Interviewer: What is the target, and where does the antibody sit on it?

Designer: It is a bacterial protein containing the C-terminal domain of the ATP-dependent RNA helicase HrpB. The site spans strands, loops and helices, mixing hydrophobic and charged side chains. All structures and binding outcomes here are predictions, with nothing measured.

Interviewer: The target sequence is: MCEVLWGMLSYGQQQEVRSIAPSHITVPAGSEIRLEYRLGTEAPVLRVRLQECFGLADTPAVDRGRRPVLMELLSPGFKPVQLTSDLRSFWSGTYFEVRKELRRRYPKHSWPENPLEAEAVRGVQKRR

The starting antibody Fv is: VH: QVQLVQSGAEVKKPGSSVKVSCKASGYTSILDIINWVRQAPGQGLEWMGWIIPGNGSPYYNPKFKGRVTITADKSTSTAYMELSSLRSEDTAVYYCARGDLEYSMDYWGQGTTVTVSS VL: DIVMTQSPDSLAVSLGERATINCRSSQSLVGSDGNNLLEWYQQKPGQPPKLLIYKASTRASGVPDRFSGSGSGTDFTLTISSLQAEDVAVYYCFHDISRTPTFGGGTKVEIK

Modelled complex:
């Protein structure tokens, strides 16, 4: 049923639906992360590892950029590190305290001093 | 060593509120997570919500929709859970439990018995 | 929401014998890194719960070797290879893979 209804839309109509309520967001590391939508006025949730978001300056948004998602930023072990809708504020403040702990616990991972200019990765730091 | 100490037992009337405290001592981290879990007499464990006291907003189990408020005071290393509009079925032992980057809940408070009766 | 179903509800086992507890989830508990994000907790009478197993099969510090976890995806098992008197407790599985972490209903283990 859903596939039939989707197929009845023009390409332009399909793109309009995706701009309002995307099923996934692609993060700088290249992962396509499924959004967890909720009923009512609650923002959808994006659960993603912190290191996959280096280079992402602002919180992704749905509804044509009008509705920031709620980000649940995770450790390499998929445990919550931060819950926020204001990623820019996180990078400029709390990230540095979080970085101290993550460097100690995950010394083989990259935790850059400038996360906005760093390469996002899915795994441990590799020698170049 | 991490230790979680909760406030004492409470007896409450239906319709009122209760606020349970959970003080962490020993080594703690900005990344620690405080969970709240309850257990009615003779029943299983029920997750209520969590907070990252160092850097985050709380998140709640939808079952408690609007009745639970979880807060934290970083300066005193204390988390709080407040449950409003109490009913008799809210009679339970309320636990706080600390998690970290490896575990969801590796240290538990002693529990706080809340009894709701007229 | 992910529903966690434990079986049996209760179980009586002779001292030194094997106890097997099952946990089934309504959705996969495999994280994007391939880990099974399933934990087991033990609650002895009158005590708070205690973590036994995390990531489905890794014992927490200080947990005796007779406890082991296995399974993947949606089907998980906690095994006590040789039941001791101090193992009388209720055992709970738990997941945190979604925004609403959930306990299973519990399995009471008793001495036969």
């Amino acid at each position: 049923m859903c596939e039939v209804l989707w197929g009845m839309l023009s390409y332009g109509q399909q793109q309009e639906v995706r701009s309002i309520a995307p099923s996934h967001i692609t993060v700088p590391a290249g992962s396509e992360i499924r959004l967890e939508y909720r009923l009512g006025t609650e923002a959808p949730v994006l659960r993603v590892r912190l290191q996959e978001c280096f280079g992402l300056a602002d919180t992704p948004a749905v509804d044509r950029g009008r509705r920031p998602v709620l980000m649940e930023l995770l450790s390499p072990g998929f445990k919550p590190v931060q819950l926020t809708s204001d990623l820019r504020s996180f990078w400029s403040g709390t990230y540095f305290e979080v970085r101290k702990e993550l460097r100690r616990r995950y010394p083989k991972h990259s935790w850059p001093e400038n996360p906005l200019e760093a390469e996002a990765v899915r795994g441990v730091q590799k020698r170049r | 060593q991490v230790q979680l100490v909760q406030s004492g037992a409470e007896v409450k009337k239906p319709g009122s509120s209760v606020k349970v405290s959970c003080k962490a001592s020993g080594y703690t981290s900005i990344l620690d997570i405080i969970n709240w879990v309850r257990q009615a007499p003779g029943q299983g464990l029920e997750w209520m919500g969590w907070i990252i006291p160092g850097n985050g907003s709380p998140y709640y189990n939808p079952k408690f929709k609007g009745r639970v408020t979880i807060t934290a005071d970083k300066s005193t290393s204390t988390a709080y859970m407040e449950l409003s509009s109490l009913r008799s079925e809210d009679t339970a032992v309320y636990y706080c439990a600390r998690g970290d980057l490896e575990y969801s809940m590796d240290y538990w408070g002693q529990g706080t018995t809340v009894t709701v009766s007229s | 929401d992910i529903v966690m179903t434990q079986s049996p509800d209760s179980l009586a086992v002779s001292l030194g014998e094997r106890a097997t507890i099952n946990c089934r989830s309504s959705q996969s508990l495999v994280g994007s890194d391939g880990n099974n994000l399933l934990e087991w907790y033990q609650q002895k009478p009158g005590q708070p719960p205690k973590l036994l197993i995390y990531k489905a099969s890794t014992r927490a510090s200080g947990v005796p070797d007779r406890f082991s976890g296995s399974g993947s995806g949606t089907d998980f098992t906690l095994t006590i290879s040789s039941l001791q008197a101090e193992d009388v407790a209720v055992y709970y599985c738990f997941h945190d893979i979604s925004r609403t972490p959930t306990f299973g209903g519990g399995t009471k283990v008793e001495i036969k």

How do we refer to their residues?

Designer: Antibody residues carry HC or LC, for heavy or light chain, and unprefixed residues belong to the target. Numbering runs sequentially along each chain. Each trial is compared with the reference, the best design so far.

Interviewer: The first trial combines HC E102Y in CDR-H3 with LC L37W in CDR-L1. What happens?

Designer: Computed binding goes down sharply, so the starting design remains the reference. There, HC E102 grazes K79, R105 and Y106, while LC L37 rests against F78. The mutant cannot be placed reliably on the target. The bulky rings may crowd the interface, but neither mutation can be blamed individually.

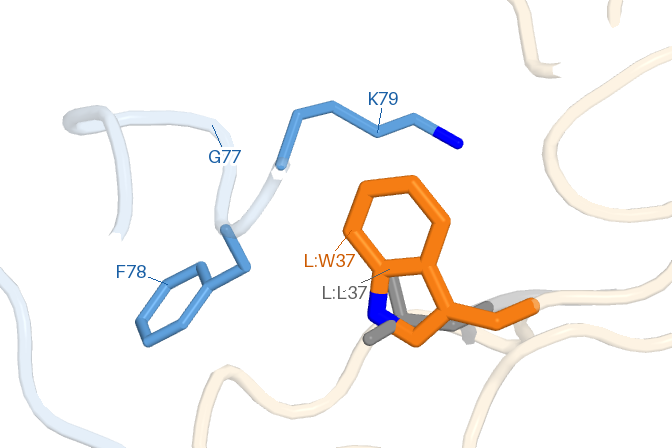
LC L37W is shown near G77, F78 and K79, with the old side chain gray, the new one orange and target residues blue. Each close-up shows one of several predicted models, with close polar atoms joined by dashes; the text counts only contacts that most of the models share.

Interviewer: What about HC G56Q, in CDR-H2?

Designer: Computed binding is essentially unchanged, and the mutation is not kept. Neither glycine nor glutamine holds a contact with the target. New hydrogen bonds elsewhere, to E101 and S75, bring no evident advantage.

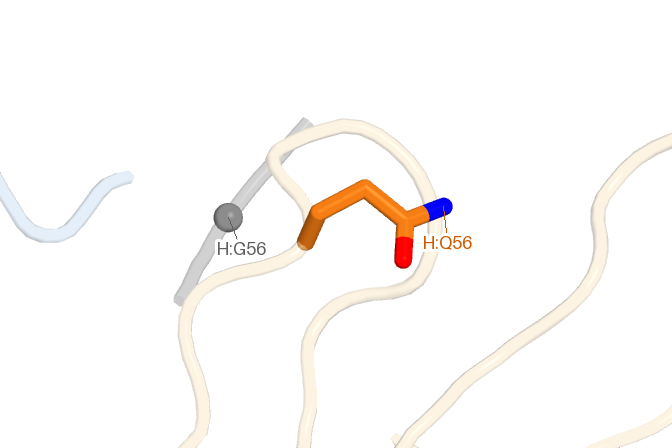
HC G56Q is shown with the old binder laid onto the new pose and no target residue close enough to draw.

Interviewer: How does LC D96Q in CDR-L3 fare?

Designer: The calculation has no real preference, so aspartate stays. It forms a salt bridge with K79, whereas glutamine only brushes F78, K79 and P80. The bridge may be dispensable because LC E39 also pairs with that lysine.

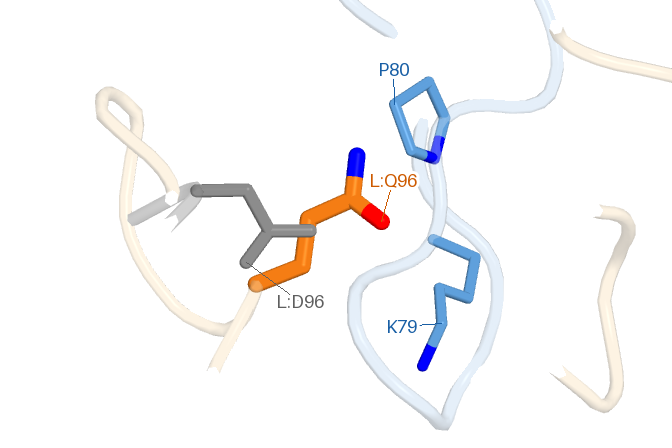
LC D96Q is shown beside K79 and P80.

Interviewer: And LC R99S, in the same loop?

Designer: It is strongly favored by the calculation and becomes the reference. Arginine lies against E36 but brings its positive charge close to R38. Serine hydrogen-bonds to E36 through both backbone and side chain, and nestles against V45. The likely gain is trading repulsion for a compact polar fit. Elsewhere, HC Y59 meets L70 and HC L101 engages S75, while HC N55 leaves Q82.

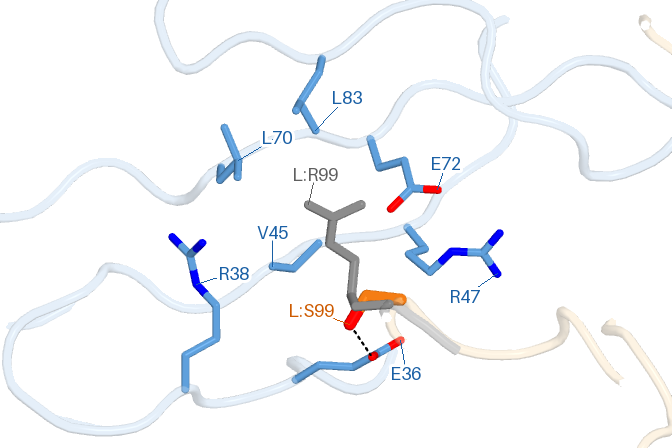
LC R99S is shown among target residues including E36, R38 and V45.

Interviewer: What comes of HC Y27R in CDR-H1 with HC D100S in CDR-H3?

Designer: Computed binding stays about level, and neither is adopted. HC Y27 hydrogen-bonds to R104, where arginine instead sets two positive charges side by side. HC D100 gives up its salt bridge with R105, leaving a serine that skims K79. Both changes look unfavorable, so the contacts do not explain the result.

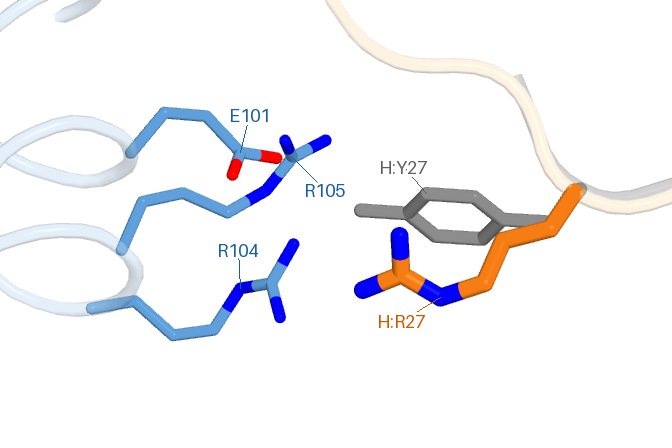
HC Y27R is shown with E101, R104 and R105.

Interviewer: What about LC D33M and LC L37M, both in CDR-L1?

Designer: The pair is expected to hurt and is dropped. Both original residues lean on F78. The methionines make only glancing contact, LC M33 with R49 and P76, and LC M37 with G77, F78 and K79. The bridge from HC D100 to R105 also disappears. A looser fit around F78 may be responsible, though each mutation's share is unknown.

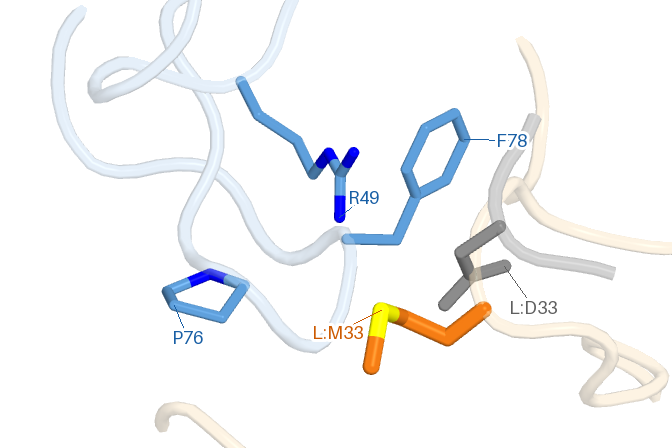
LC D33M is shown near R49, P76 and F78.

Interviewer: What does LC S99G do?

Designer: Computed binding goes down, so serine stays. Glycine preserves the backbone hydrogen bond to E36, but has no side chain to bond with that glutamate or touch V45. HC Y59 also comes away from V45, L70 and L83. This suggests that serine contributes more than the mere absence of arginine.

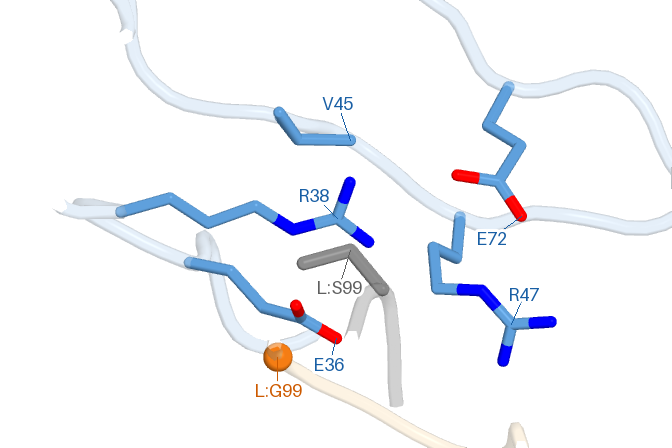
LC S99G is shown with neighbors including E36, R38 and V45.

Interviewer: How about HC L101D, in CDR-H3?

Designer: Computed binding goes up, making this the reference. Leucine rests against S75, R105 and Y106, with backbone hydrogen bonds to S75 and Y106. Aspartate keeps those bonds and still lies against Y106, while adding a salt bridge to R105 and a side-chain hydrogen bond to Y106. A carboxylate appears to make better use of these polar neighbors than a hydrocarbon can.

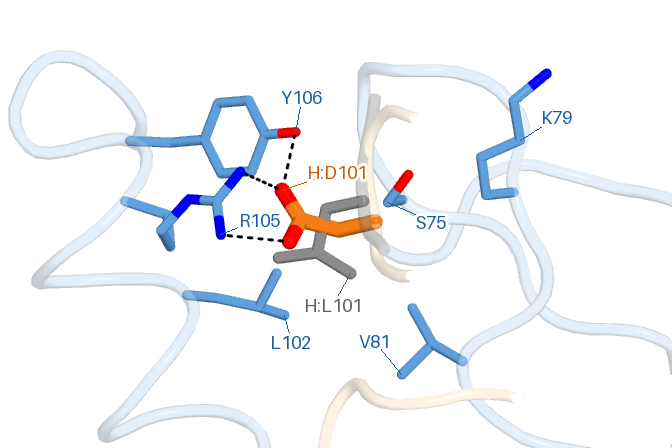
HC L101D is shown among residues including S75, R105 and Y106.

Interviewer: And LC T58D, in CDR-L2?

Designer: It is expected to make little difference and is left out. Neither threonine nor aspartate engages the target consistently, so the added charge presumably finds no partner.

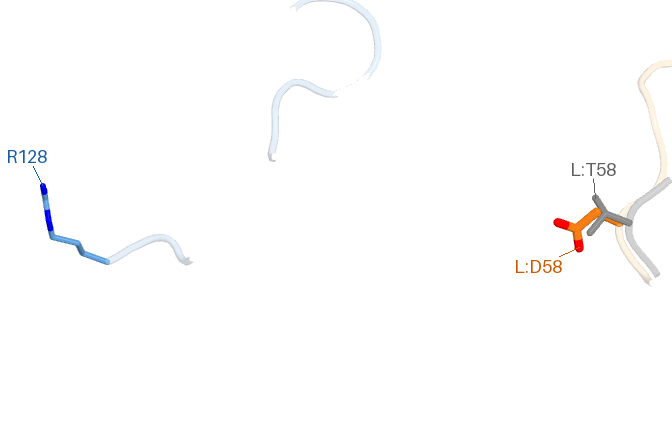
LC T58D is shown with R128.

Interviewer: What happens with LC N35D in CDR-L1 plus LC I97W in CDR-L3?

Designer: Computed binding hardly moves, and the reference stands. LC position 35 makes no lasting contact either way. Tryptophan retains isoleucine's backbone hydrogen bond to R47 and also reaches R34. A large ring seems tolerated there, at least in this pairing.

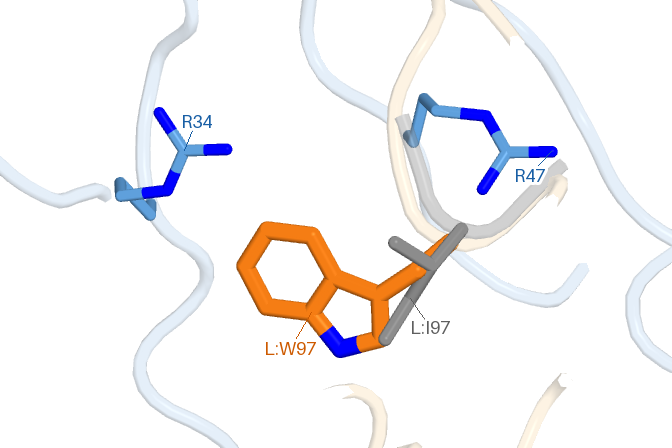
LC I97W is shown beside R34 and R47.

Interviewer: What about LC I97K?

Designer: The calculation strongly disfavors it, so isoleucine remains. The backbone bond to R47 survives, and the direct contacts therefore do not explain the drop. Lysine's positive charge may be unwelcome near R47, which would fit the tolerance of neutral tryptophan. Farther away, HC S57 loses its contact with L83.

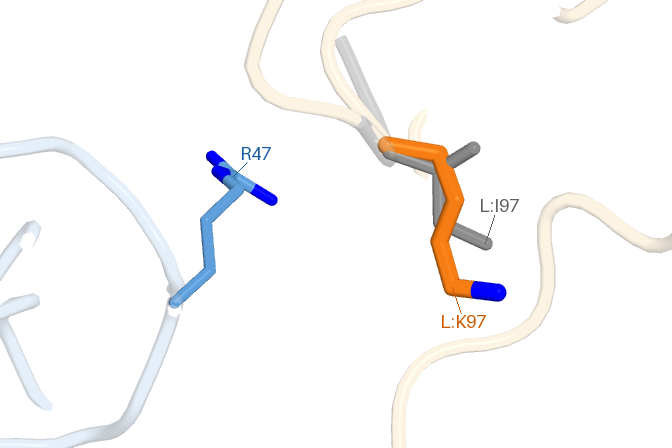
LC I97K is shown next to R47.

Interviewer: How does HC I52Y in CDR-H2 turn out?

Designer: It is expected to hurt a great deal and is discarded. Isoleucine fits against P80, V81 and Q82, while tyrosine keeps V81 and Q82 but loses P80. Several HC residues also make new contacts with R105, hinting that the ring is too large for this spot and shifts the antibody.

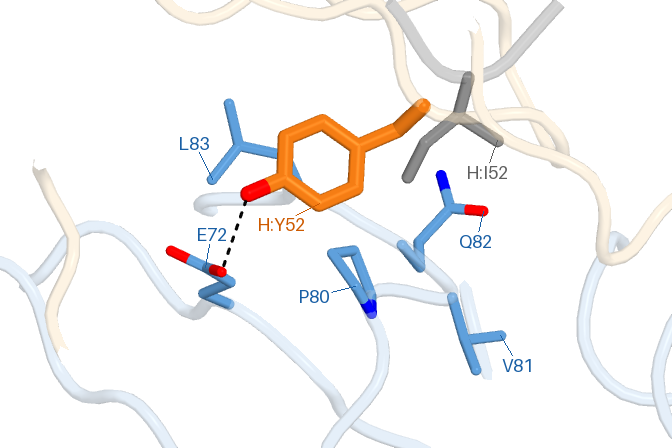
HC I52Y is shown with neighbors including P80, V81 and Q82.

Interviewer: What about HC D101L together with LC G31A in CDR-L1?

Designer: The calculation rates the pair about even with the reference, which keeps HC D101. Restoring leucine removes the salt bridge to R105 and the side-chain bond to Y106. Alanine reaches F78, where glycine has no stable contact. That might offset the loss of aspartate, but no trial isolates the alanine.

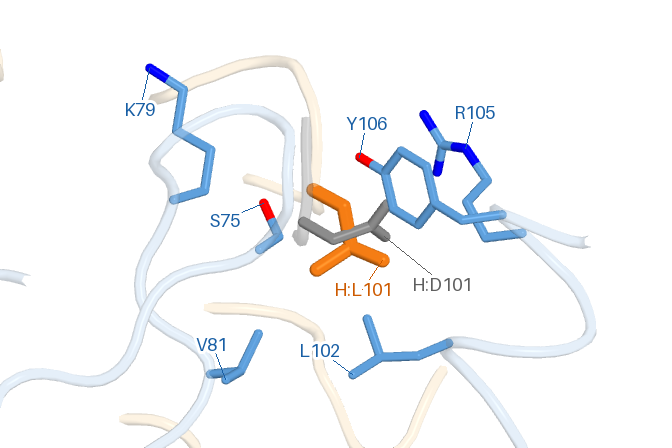
HC D101L is shown near residues including S75, R105 and Y106.

Interviewer: And LC S99N?

Designer: Asparagine is disfavored by the calculation and is not kept. Like serine, it bonds to E36 through backbone and side chain and touches V45, and it additionally presses against E36. Those contacts reveal no obvious defect, although the larger amide may fit less comfortably.

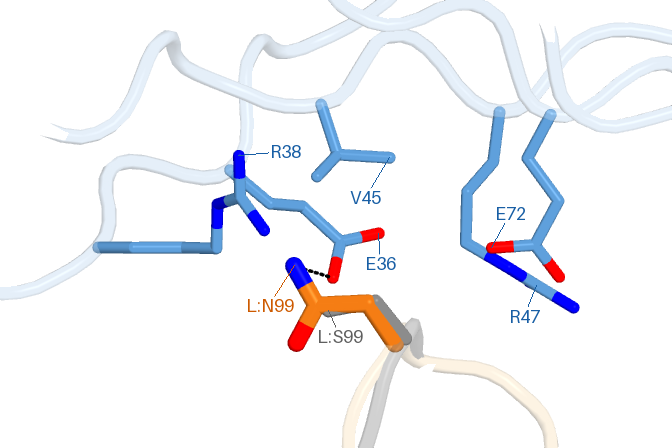
LC S99N is shown among residues including E36, R38 and V45.

Interviewer: What does LC S99D give?

Designer: Computed binding goes down steeply, and serine again stays. The hydrogen bonds to E36 and the contact with V45 vanish, leaving aspartate against a negatively charged glutamate. Repulsion is the likely cause. A salt bridge from HC K65 to E42 is lost too. With E36 and R38 both nearby, either charge seems to meet an unfriendly neighbor here.

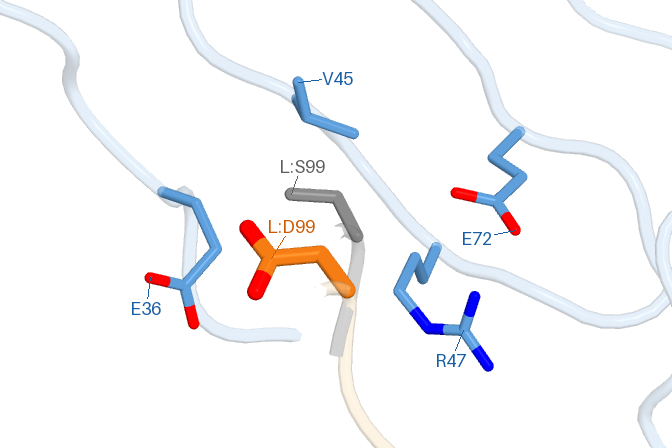
LC S99D is shown with E36, V45, R47 and E72.

Interviewer: How about HC P58T in CDR-H2 with LC N35T in CDR-L1?

Designer: Together they are expected to help, and both enter the reference. HC position 58 only skims L83 before and after, and LC T35 just brushes F78 where asparagine has no regular contact. The clearer changes lie nearby: LC D33 gains a salt bridge with R49, and HC N55 bonds to the backbone of V81, although CDR-H2 gives up contacts with R38, E72 and Q82. The loops may settle differently, but neither mutation can take the credit alone.

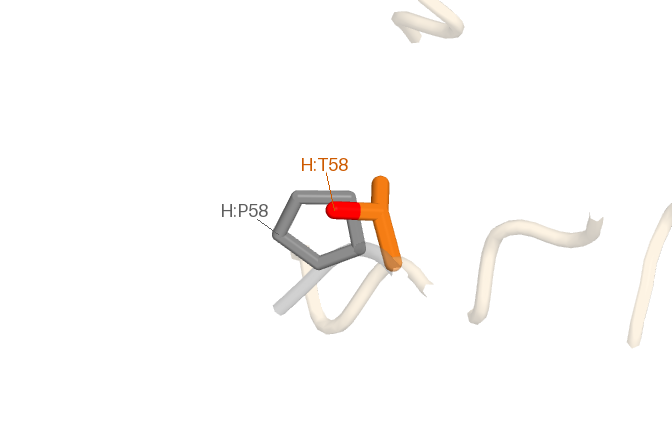
HC P58T is shown with no target residue near enough to draw.

Interviewer: What about LC T100L, in CDR-L3?

Designer: Computed binding is much the same, so threonine stays. Its hydrogen bond to R38 gives way to leucine lying against that arginine, apparently an even exchange.

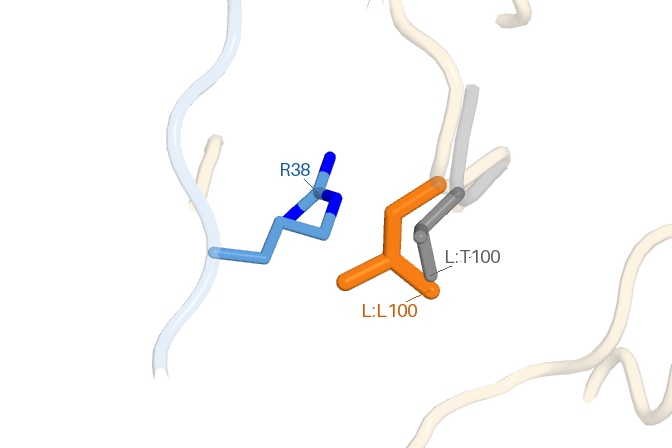
LC T100L is shown beside R38.

Interviewer: Which design is best overall?

Designer: The one carrying HC P58T, HC L101D, LC N35T and LC R99S. Its computed binding is far above that of the starting design, and its interface is predicted with confidence.

Its sequence is: VH: QVQLVQSGAEVKKPGSSVKVSCKASGYTSILDIINWVRQAPGQGLEWMGWIIPGNGSTYYNPKFKGRVTITADKSTSTAYMELSSLRSEDTAVYYCARGDDEYSMDYWGQGTTVTVSS VL: DIVMTQSPDSLAVSLGERATINCRSSQSLVGSDGTNLLEWYQQKPGQPPKLLIYKASTRASGVPDRFSGSGSGTDFTLTISSLQAEDVAVYYCFHDISSTPTFGGGTKVEIK

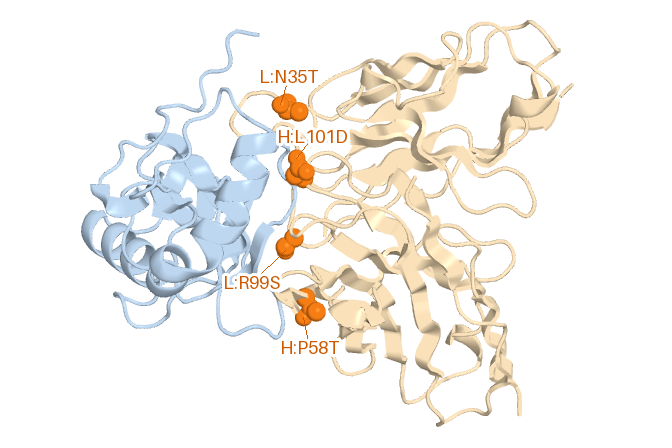
The whole final complex is shown with the target pale blue, the binder pale orange and side chains that differ from the start as orange spheres.

Interviewer: What does this target want from a binder?

Designer: The predictions favor a hydrophobic center with well-matched polar residues around it. HC L31, HC I33, HC W50, HC I52 and HC Y59 together cover P80, V81 and L83, while LC D33 and LC L37 meet F78. Acidic side chains answer the basic ones, with HC D101 reaching R105, LC D33 reaching R49 and LC E39 reaching K79, though the bridges from LC D96 and HC D100 appear dispensable. At LC position 99, the preference is for serine, small, neutral and able to hydrogen-bond to E36. Threonines at HC position 58 and LC position 35 are favored as a pair.

The predictions argue against either charge at LC position 99 and, less strongly, glycine or asparagine there. They also disfavor lysine at LC position 97, tyrosine at HC position 52, paired methionines beside F78, and the combination of large rings at HC position 102 and LC position 37.